The target is a STAS/SEC14 domain-containing protein from Planococcaceae. Its site combines helical surfaces with neighbouring loop and strand residues, and the binder is an antibody Fv.

Target sequence: MLSIVPSKDVETIAIEFEGAVTHEDAMKVDKIIQDKYVDKGQFNIYAIISEEKGASFEGLEESMRMHTEAWDHFHKFAVISSNHGEEQLVEMKRLLPNIEVKYFTLDEMNDAWEWIQE

Starting binder: VH: EVQLVQSGAEVKKPGESLKISCKGSGYDFTSEIIGWVRQMPGKGLEWMGDILLSESKPTYSEKFKVQVTISADKSISTAYLQWSSLKASDTAMYYCARIYVGLDSPGYILIQYWGQGTLVTVSS VL: DIVMTQTPLSLSVTPGQPASISCRSSQSLVNRNGAKNFHWYLQKPGQSPQLLIYKLSNRFSGVPDRFSGSGSGTDFTLKISRVEAEDVGVYYCSQIYWGGTTFGQGTKVEIK

Backbone model:
């Protein structure tokens, strides 16, 4: 389940999710991109993982491959997660090779906003 | 020194199965990614897919997704490419390669080192 | 998906003369990481490919400074300021984009 949450930045989509991002979840994000960011320059995503068990971005990855024109403007992906390491970052960068990806802890949520706005 | 050593040349008939290997050595990192590249006779390079050796998931190019299986045994730093039923059109040179993921921001991916190649010949 | 088109496909060069190879992507590499994932490889006769230029313009270890890469958007160029006999082979551009690496068709460089 994925929810759109308040964002600090008009160029950033803020989401919170638990478990796997479903096709229907990915459509929520894709619609925002289509409506707000096509032909408007770069956009970012700020994602909070509220439940680590079974969490995955496969639905978003599929949407990116299917709608490449819109997603070409995707610039920074900040992931707020209590569980992250070098292997998870390697895997994320392997799957999303054209996007700046960085993991942050729950204590680092403001640091994540500062990084996104650099 | 980084080395990628592939299994020897194979001569097969259509319909036979085959599994070829690629063993990495000479580097020390927490994550190891091995990719596979096909080169048909007289043709260019085609990326087939890769695998993180922790066996989390292989990644395939759409063209090869149902044609081959990529697997690994991380305990011996070895990746595998296999066919369940070879076709004459599978005749090619197959290279493995070490995929480097730059963790700098922004990150990047490149094919850093290449194996010597495994020639697979499939003929009646 | 992305198609990488190289021109020329074959190039005959007098030793000591410059050479230039173009690579064009079918889609604009609009995000800043596109150039970071653009690379050149060289496959010498009878050998495996080897990394030549990475991240658009960086020479890999052991690559002579006569090799240089440049480009932006959809258009990329590899230049050899003075071709030597050891530079013969097939040059491939590559880009990583959604779903993996795509190679150009290759440019064969020969000595006249």

Numbering runs sequentially along each chain and follows no antibody scheme. At the start, the heavy chain mainly faces the target helix carrying E87, V90, K93 and R94, while the light chain covers target T68, D72, P97 and N98.

All structures and binding changes here are computed predictions, unconfirmed by measurement. Each step modifies the reference, meaning the best design so far, and is compared with it.

## Step 1

Do heavy-chain I33V and G102S, with light-chain R32K, leave affinity intact? Predicted affinity actually increases, and this variant becomes the reference.

The smaller heavy-chain V33 still rests against target R94, and heavy-chain S102, like the glycine, only grazes target K93. Light-chain position 32 shifts its faint contact from target H75 to E100. Heavy-chain S54 gains packing against target E87, but these modest changes do not clearly explain the improvement.

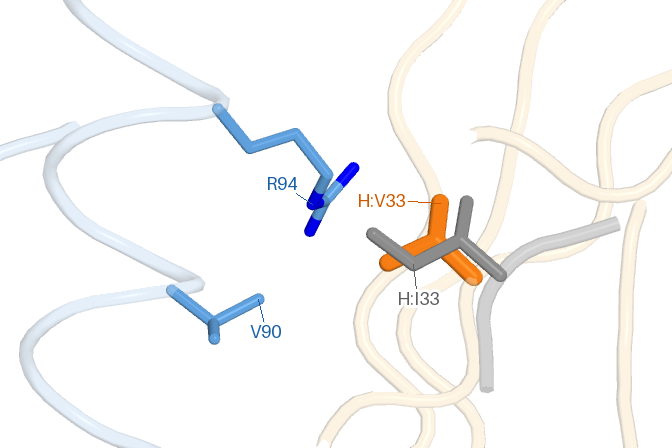
Heavy-chain I33V near target V90 and R94, with the old side chain gray, the new one orange and target residues blue. These views use one predicted model apiece and draw its polar contacts as dashes; the text follows the consensus of the predictions, so the two can differ.

## Step 2

Are light-chain Y97H and G99S predicted to strengthen or weaken binding? They are predicted to strengthen it, and both are carried forward.

Histidine keeps tyrosine's hydrogen bond to target D72 and adds packing against target N98, while the serine stays peripheral. Between them, light-chain W98 trades its hydrogen bond to target D72 for packing against target W71 and D72 and a backbone hydrogen bond to N98. Light-chain N33 loses its hold on target N98, but a better-seated tryptophan may outweigh that.

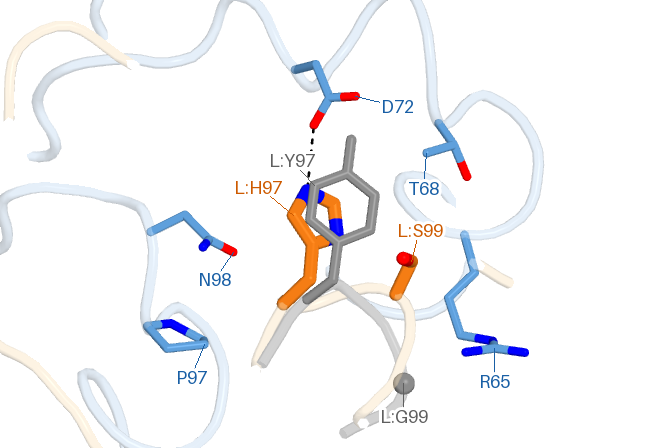
Light-chain Y97H and G99S near target R65, T68, D72 and N98.

## Step 3

How does the variant with heavy-chain G107F and I109M compare with the reference? Its predicted affinity falls far short.

In the reference, the glycine skims target K93 and P97, and the isoleucine lies against target R94 and P97. The variant cannot be placed reliably, so its contacts are unknown. A ring in place of glycine may crowd the loop or restrict its shape.

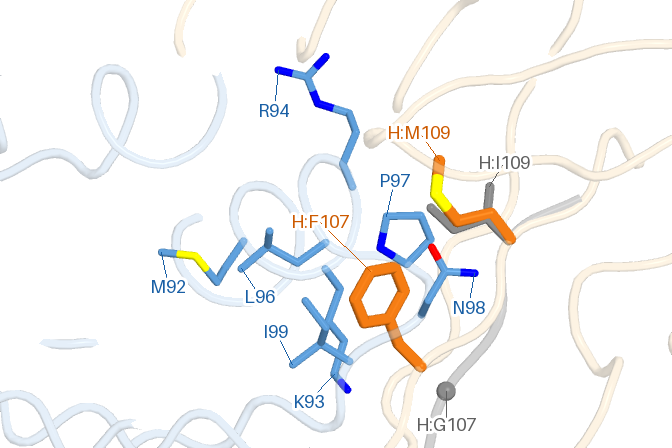
Heavy-chain G107F and I109M, overlaid on the reference pose, near target K93, R94 and P97.

## Step 4

Do heavy-chain S54Q, S105D and I109P favor or disfavor binding? They strongly disfavor predicted binding and are dropped.

No dependable pose emerges. Glutamine may be too long to reproduce the hydrogen bond from heavy-chain S54 to target E87, and aspartate would bring negative charge near target E100. Proline could also distort the loop over target R94 and P97.

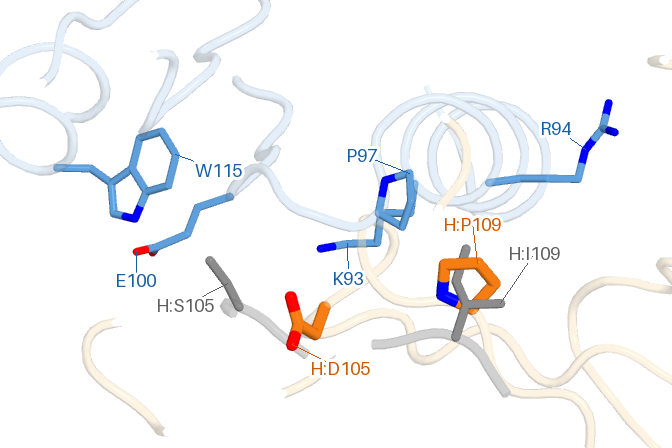
Heavy-chain S105D and I109P, overlaid on the reference pose, near target R94, P97 and E100.

## Step 5

Are heavy-chain L103Y, G107N and I109R neutral for binding? No, they are predicted to be highly detrimental.

The original leucine sits against target E86, L89 and V90, and the isoleucine against target R94 and P97. The variant's placement is uncertain, but all three replacements add bulk, and arginine might repel target R94.

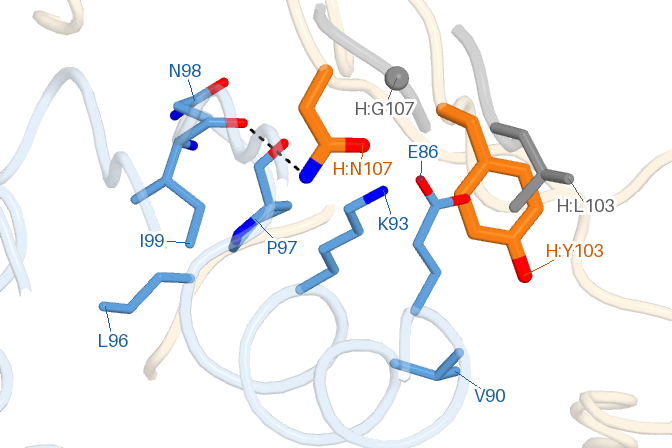
Heavy-chain L103Y and G107N near target E86, V90, K93 and P97.

## Step 6

Do heavy-chain I51L, L103I and P106R enhance binding? No, they sharply reduce predicted binding.

The model gives no trustworthy arrangement. Removing the proline that leans on target E100 may loosen the loop, despite arginine's complementary charge. Isoleucine's different branching may also fit less well against target E86, L89 and V90.

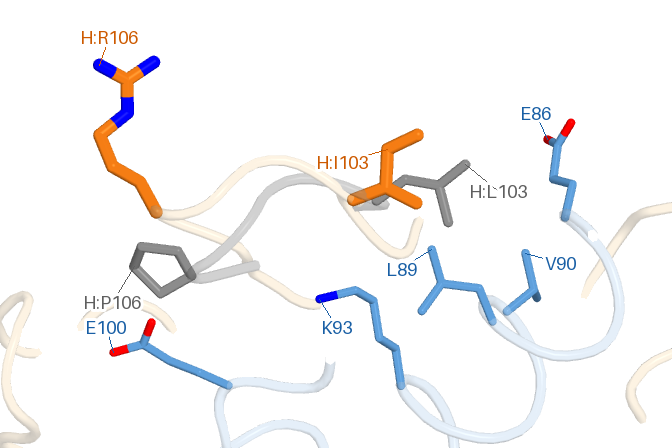
Heavy-chain L103I and P106R, overlaid on the reference pose, near target L89, V90 and E100.

## Step 7

Do heavy-chain L52V and K57I, with light-chain N31D, leave affinity intact? No, predicted affinity drops steeply.

In the reference, the leucine contacts target E91, the lysine makes a backbone hydrogen bond to target R94, and the asparagine brushes target N98. The new contacts are unresolved. Losing a positive charge and adding a negative one may suit this acid-rich site poorly.

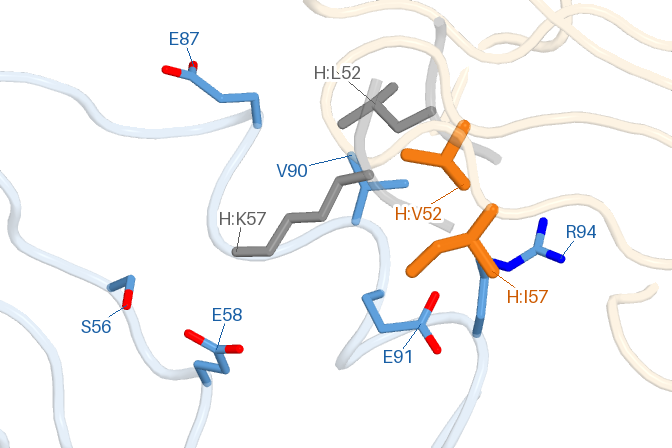
Heavy-chain L52V and K57I near target E58, E91 and R94.

## Step 8

Are heavy-chain D50K, S54N and E55R predicted to strengthen or weaken binding? They are predicted to weaken it greatly.

Replacing heavy-chain E55 could relieve repulsion from target E87, although the serine bonded to E87 changes too. Meanwhile, heavy-chain D50K turns the salt-bridge partner of target R94 into a like charge. That is a plausible cause, with no reliable pose to support it.

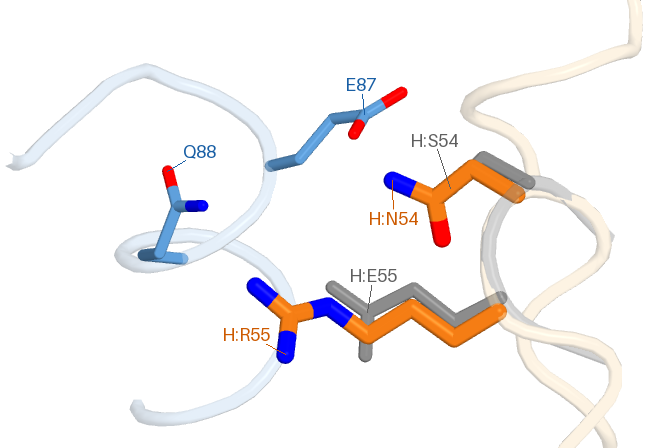
Heavy-chain S54N and E55R, overlaid on the reference pose, near target E87 and Q88.

## Step 9

How does the variant with heavy-chain K57S and light-chain W98G compare with the reference? It falls far short in predicted affinity.

Serine keeps the backbone hydrogen bond to target R94 and adds a hydrogen bond to target E91. Glycine, however, gives up the tryptophan's broad packing across target M64, T68, W71, D72, L96, N98 and I99, and light-chain H97 loses its contacts with target D72 and N98. Emptying this patch probably accounts for much of the loss.

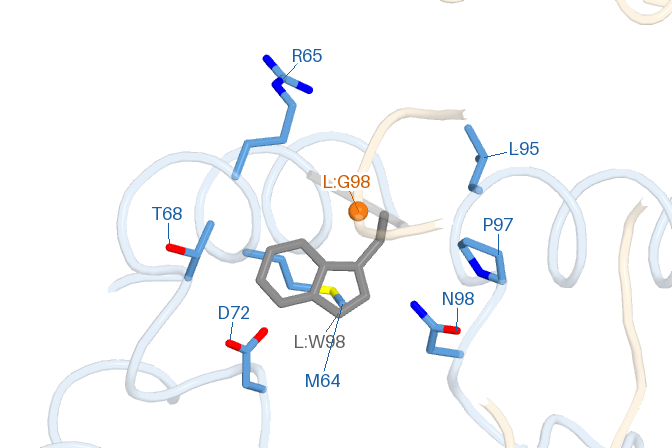
Light-chain W98G near target M64, T68, D72 and N98.

## Step 10

Do heavy-chain S102G and P106K enhance binding? No, computed binding is greatly reduced.

The variant finds no convincing pose. The serine hardly touches target K93, and glycine occupies that position in the starting binder, so suspicion falls on losing the rigid proline against target E100, as in step 6.

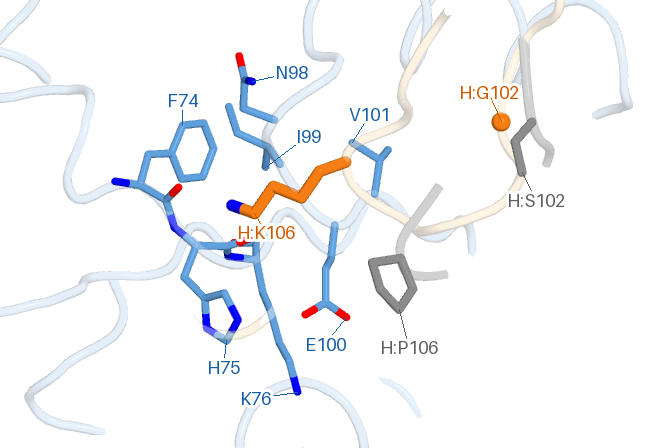
Heavy-chain S102G and P106K, overlaid on the reference pose, with target H75, N98 and E100.

## Step 11

Are heavy-chain I51R and I109V, with light-chain K32Q, neutral for binding? No, they are predicted to be beneficial, and all three enter the reference.

Where the lysine rests on target H75, glutamine hydrogen-bonds to the backbone of target D72 and F74 and packs against F74 and N98. Its amide can both donate and accept hydrogen bonds, which may drive the gain, though it is not tested alone.

Heavy-chain V109 keeps contact with target P97 but not R94, and heavy-chain position 51 remains marginal. Heavy-chain D50 gains a backbone hydrogen bond to target R94, and heavy-chain E55 no longer sits close to the like-charged target E87.

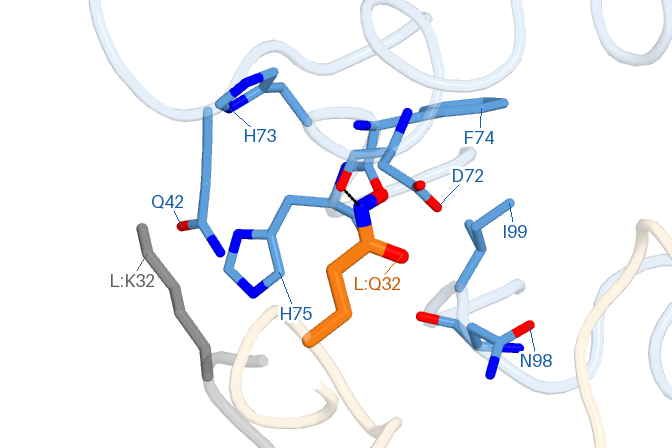
Light-chain K32Q near target D72, F74, H75 and N98.

## Step 12

Do heavy-chain K57W and light-chain H97F enhance binding? No, they reduce predicted binding by a wide margin.

Tryptophan touches target E58 but cannot form the salt bridge that lysine makes there. Phenylalanine still meets target N98 but lacks histidine's hydrogen bond to target D72, and light-chain Q27 and W98 also lose hydrogen bonds. Packing appears to be a poor replacement for these polar pairings.

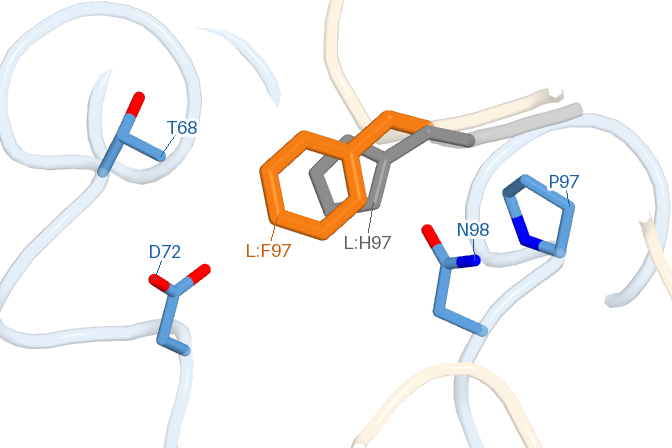
Light-chain H97F near target D72 and N98.

## Step 13

Do heavy-chain R51Q and L103W leave affinity intact? No, predicted affinity drops, and the reference stands.

Glutamine, like arginine, only grazes target R94. Tryptophan retains leucine's contacts with target E86 and L89 but loses V90, suggesting that the larger ring follows this helix less well.

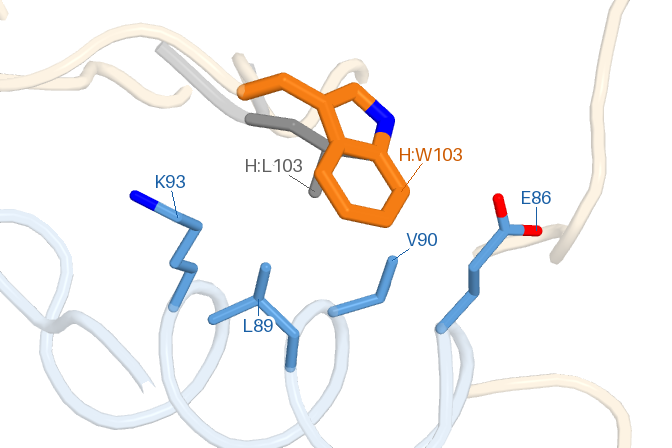
Heavy-chain L103W near target E86, L89 and V90.

## Step 14

Are heavy-chain S31N, L52F and S54R predicted to strengthen or weaken binding? They are predicted to weaken it severely.

Asparagine loses serine's packing against target V90, phenylalanine shifts its position's contact from target E87 to V90 and E91, and arginine replaces a hydrogen bond to target E87 with a salt bridge. Heavy-chain D50 also loses its backbone hydrogen bond to target R94. The added bulk may unsettle the fit more than the salt bridge helps.

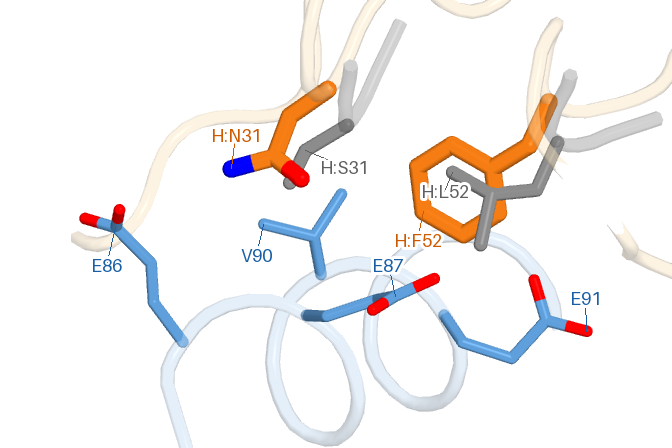
Heavy-chain S31N and L52F near target E87, V90 and E91.

## Step 15

How does the variant with heavy-chain S31F, V33K and S56G compare with the reference? Its expected affinity is far lower.

With no credible pose, the cause is uncertain. Phenylalanine may overfill the space beside target V90, and lysine puts positive charge where valine meets target R94. Heavy-chain S56 has little direct contact to lose.

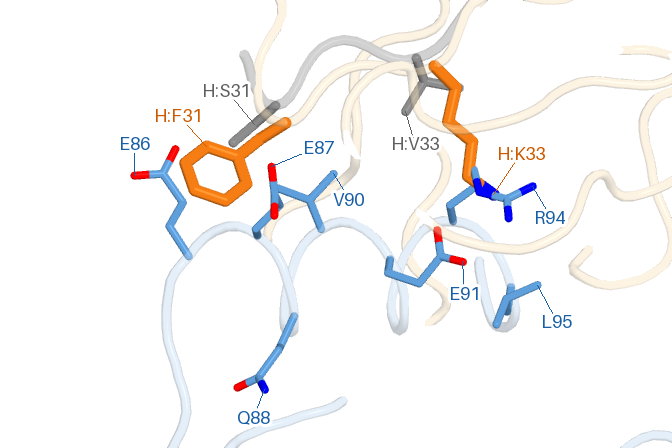
Heavy-chain S31F and V33K, overlaid on the reference pose, near target V90 and R94.

## Step 16

Do heavy-chain S56V and D104G favor or disfavor binding? They strongly disfavor predicted binding, and neither is kept.

The serine lightly touches target E91 and R94, and the aspartate makes a backbone hydrogen bond to target K93. Neither replacement maintains contact, and heavy-chain D50 loses its backbone bond to target R94. Glycine may leave the loop too flexible to hold its position.

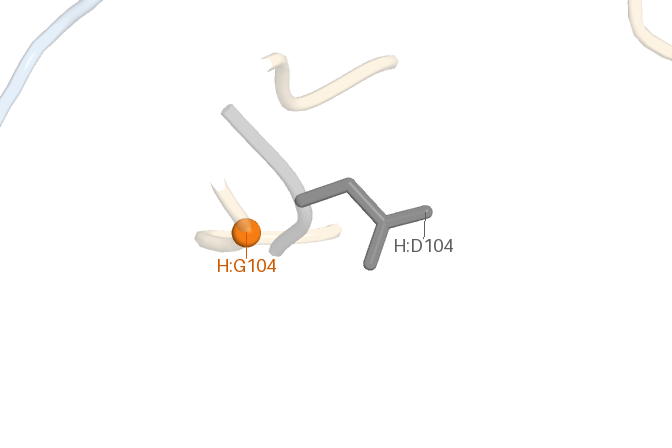
Close-up of heavy-chain D104G.

## What the predictions favor

The best design is the step 11 variant, predicted to bind far better than the start. It carries heavy-chain I33V, I51R, G102S and I109V, with light-chain R32Q, Y97H and G99S.

Final binder: VH: EVQLVQSGAEVKKPGESLKISCKGSGYDFTSEVIGWVRQMPGKGLEWMGDRLLSESKPTYSEKFKVQVTISADKSISTAYLQWSSLKASDTAMYYCARIYVSLDSPGYVLIQYWGQGTLVTVSS VL: DIVMTQTPLSLSVTPGQPASISCRSSQSLVNQNGAKNFHWYLQKPGQSPQLLIYKLSNRFSGVPDRFSGSGSGTDFTLKISRVEAEDVGVYYCSQIHWSGTTFGQGTKVEIK

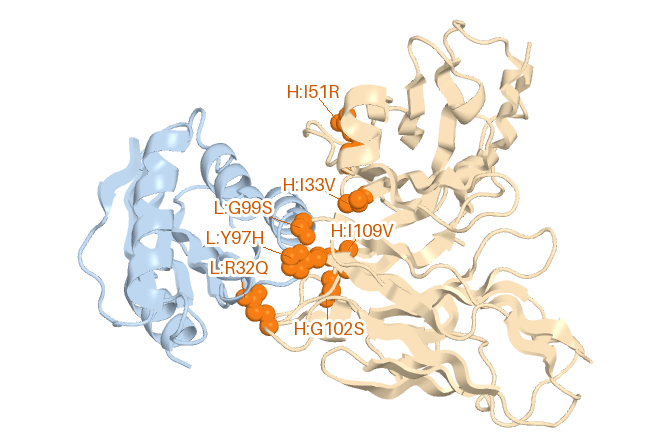
The final complex, with the target pale blue, the binder pale orange and side chains that differ from the start as orange spheres.

On the light chain, the predictions favor a large aromatic at W98 spanning the target patch around M64, W71 and L96, a hydrogen-bonding ring at H97 for target D72, and an amide at Q32 for the target backbone at D72 and F74.

On the heavy chain, they favor acidic D50 opposite target R94 and basic K57 opposite target E58. Small side chains at S31 and S54 and aliphatic ones at V33, V101 and L103 fit along the target helix from E86 to R94. Heavy-chain D104, P106 and V109 hold their loop against target K93, E100 and P97, respectively.

Because substitutions come in groups, these individual preferences remain inferences. Together, the predictions argue against positive charge at heavy-chain positions 33, 50 and 109, extra bulk against the helix, replacing heavy-chain P106 or G107, trading polar pairings for packing alone, and stripping away light-chain W98.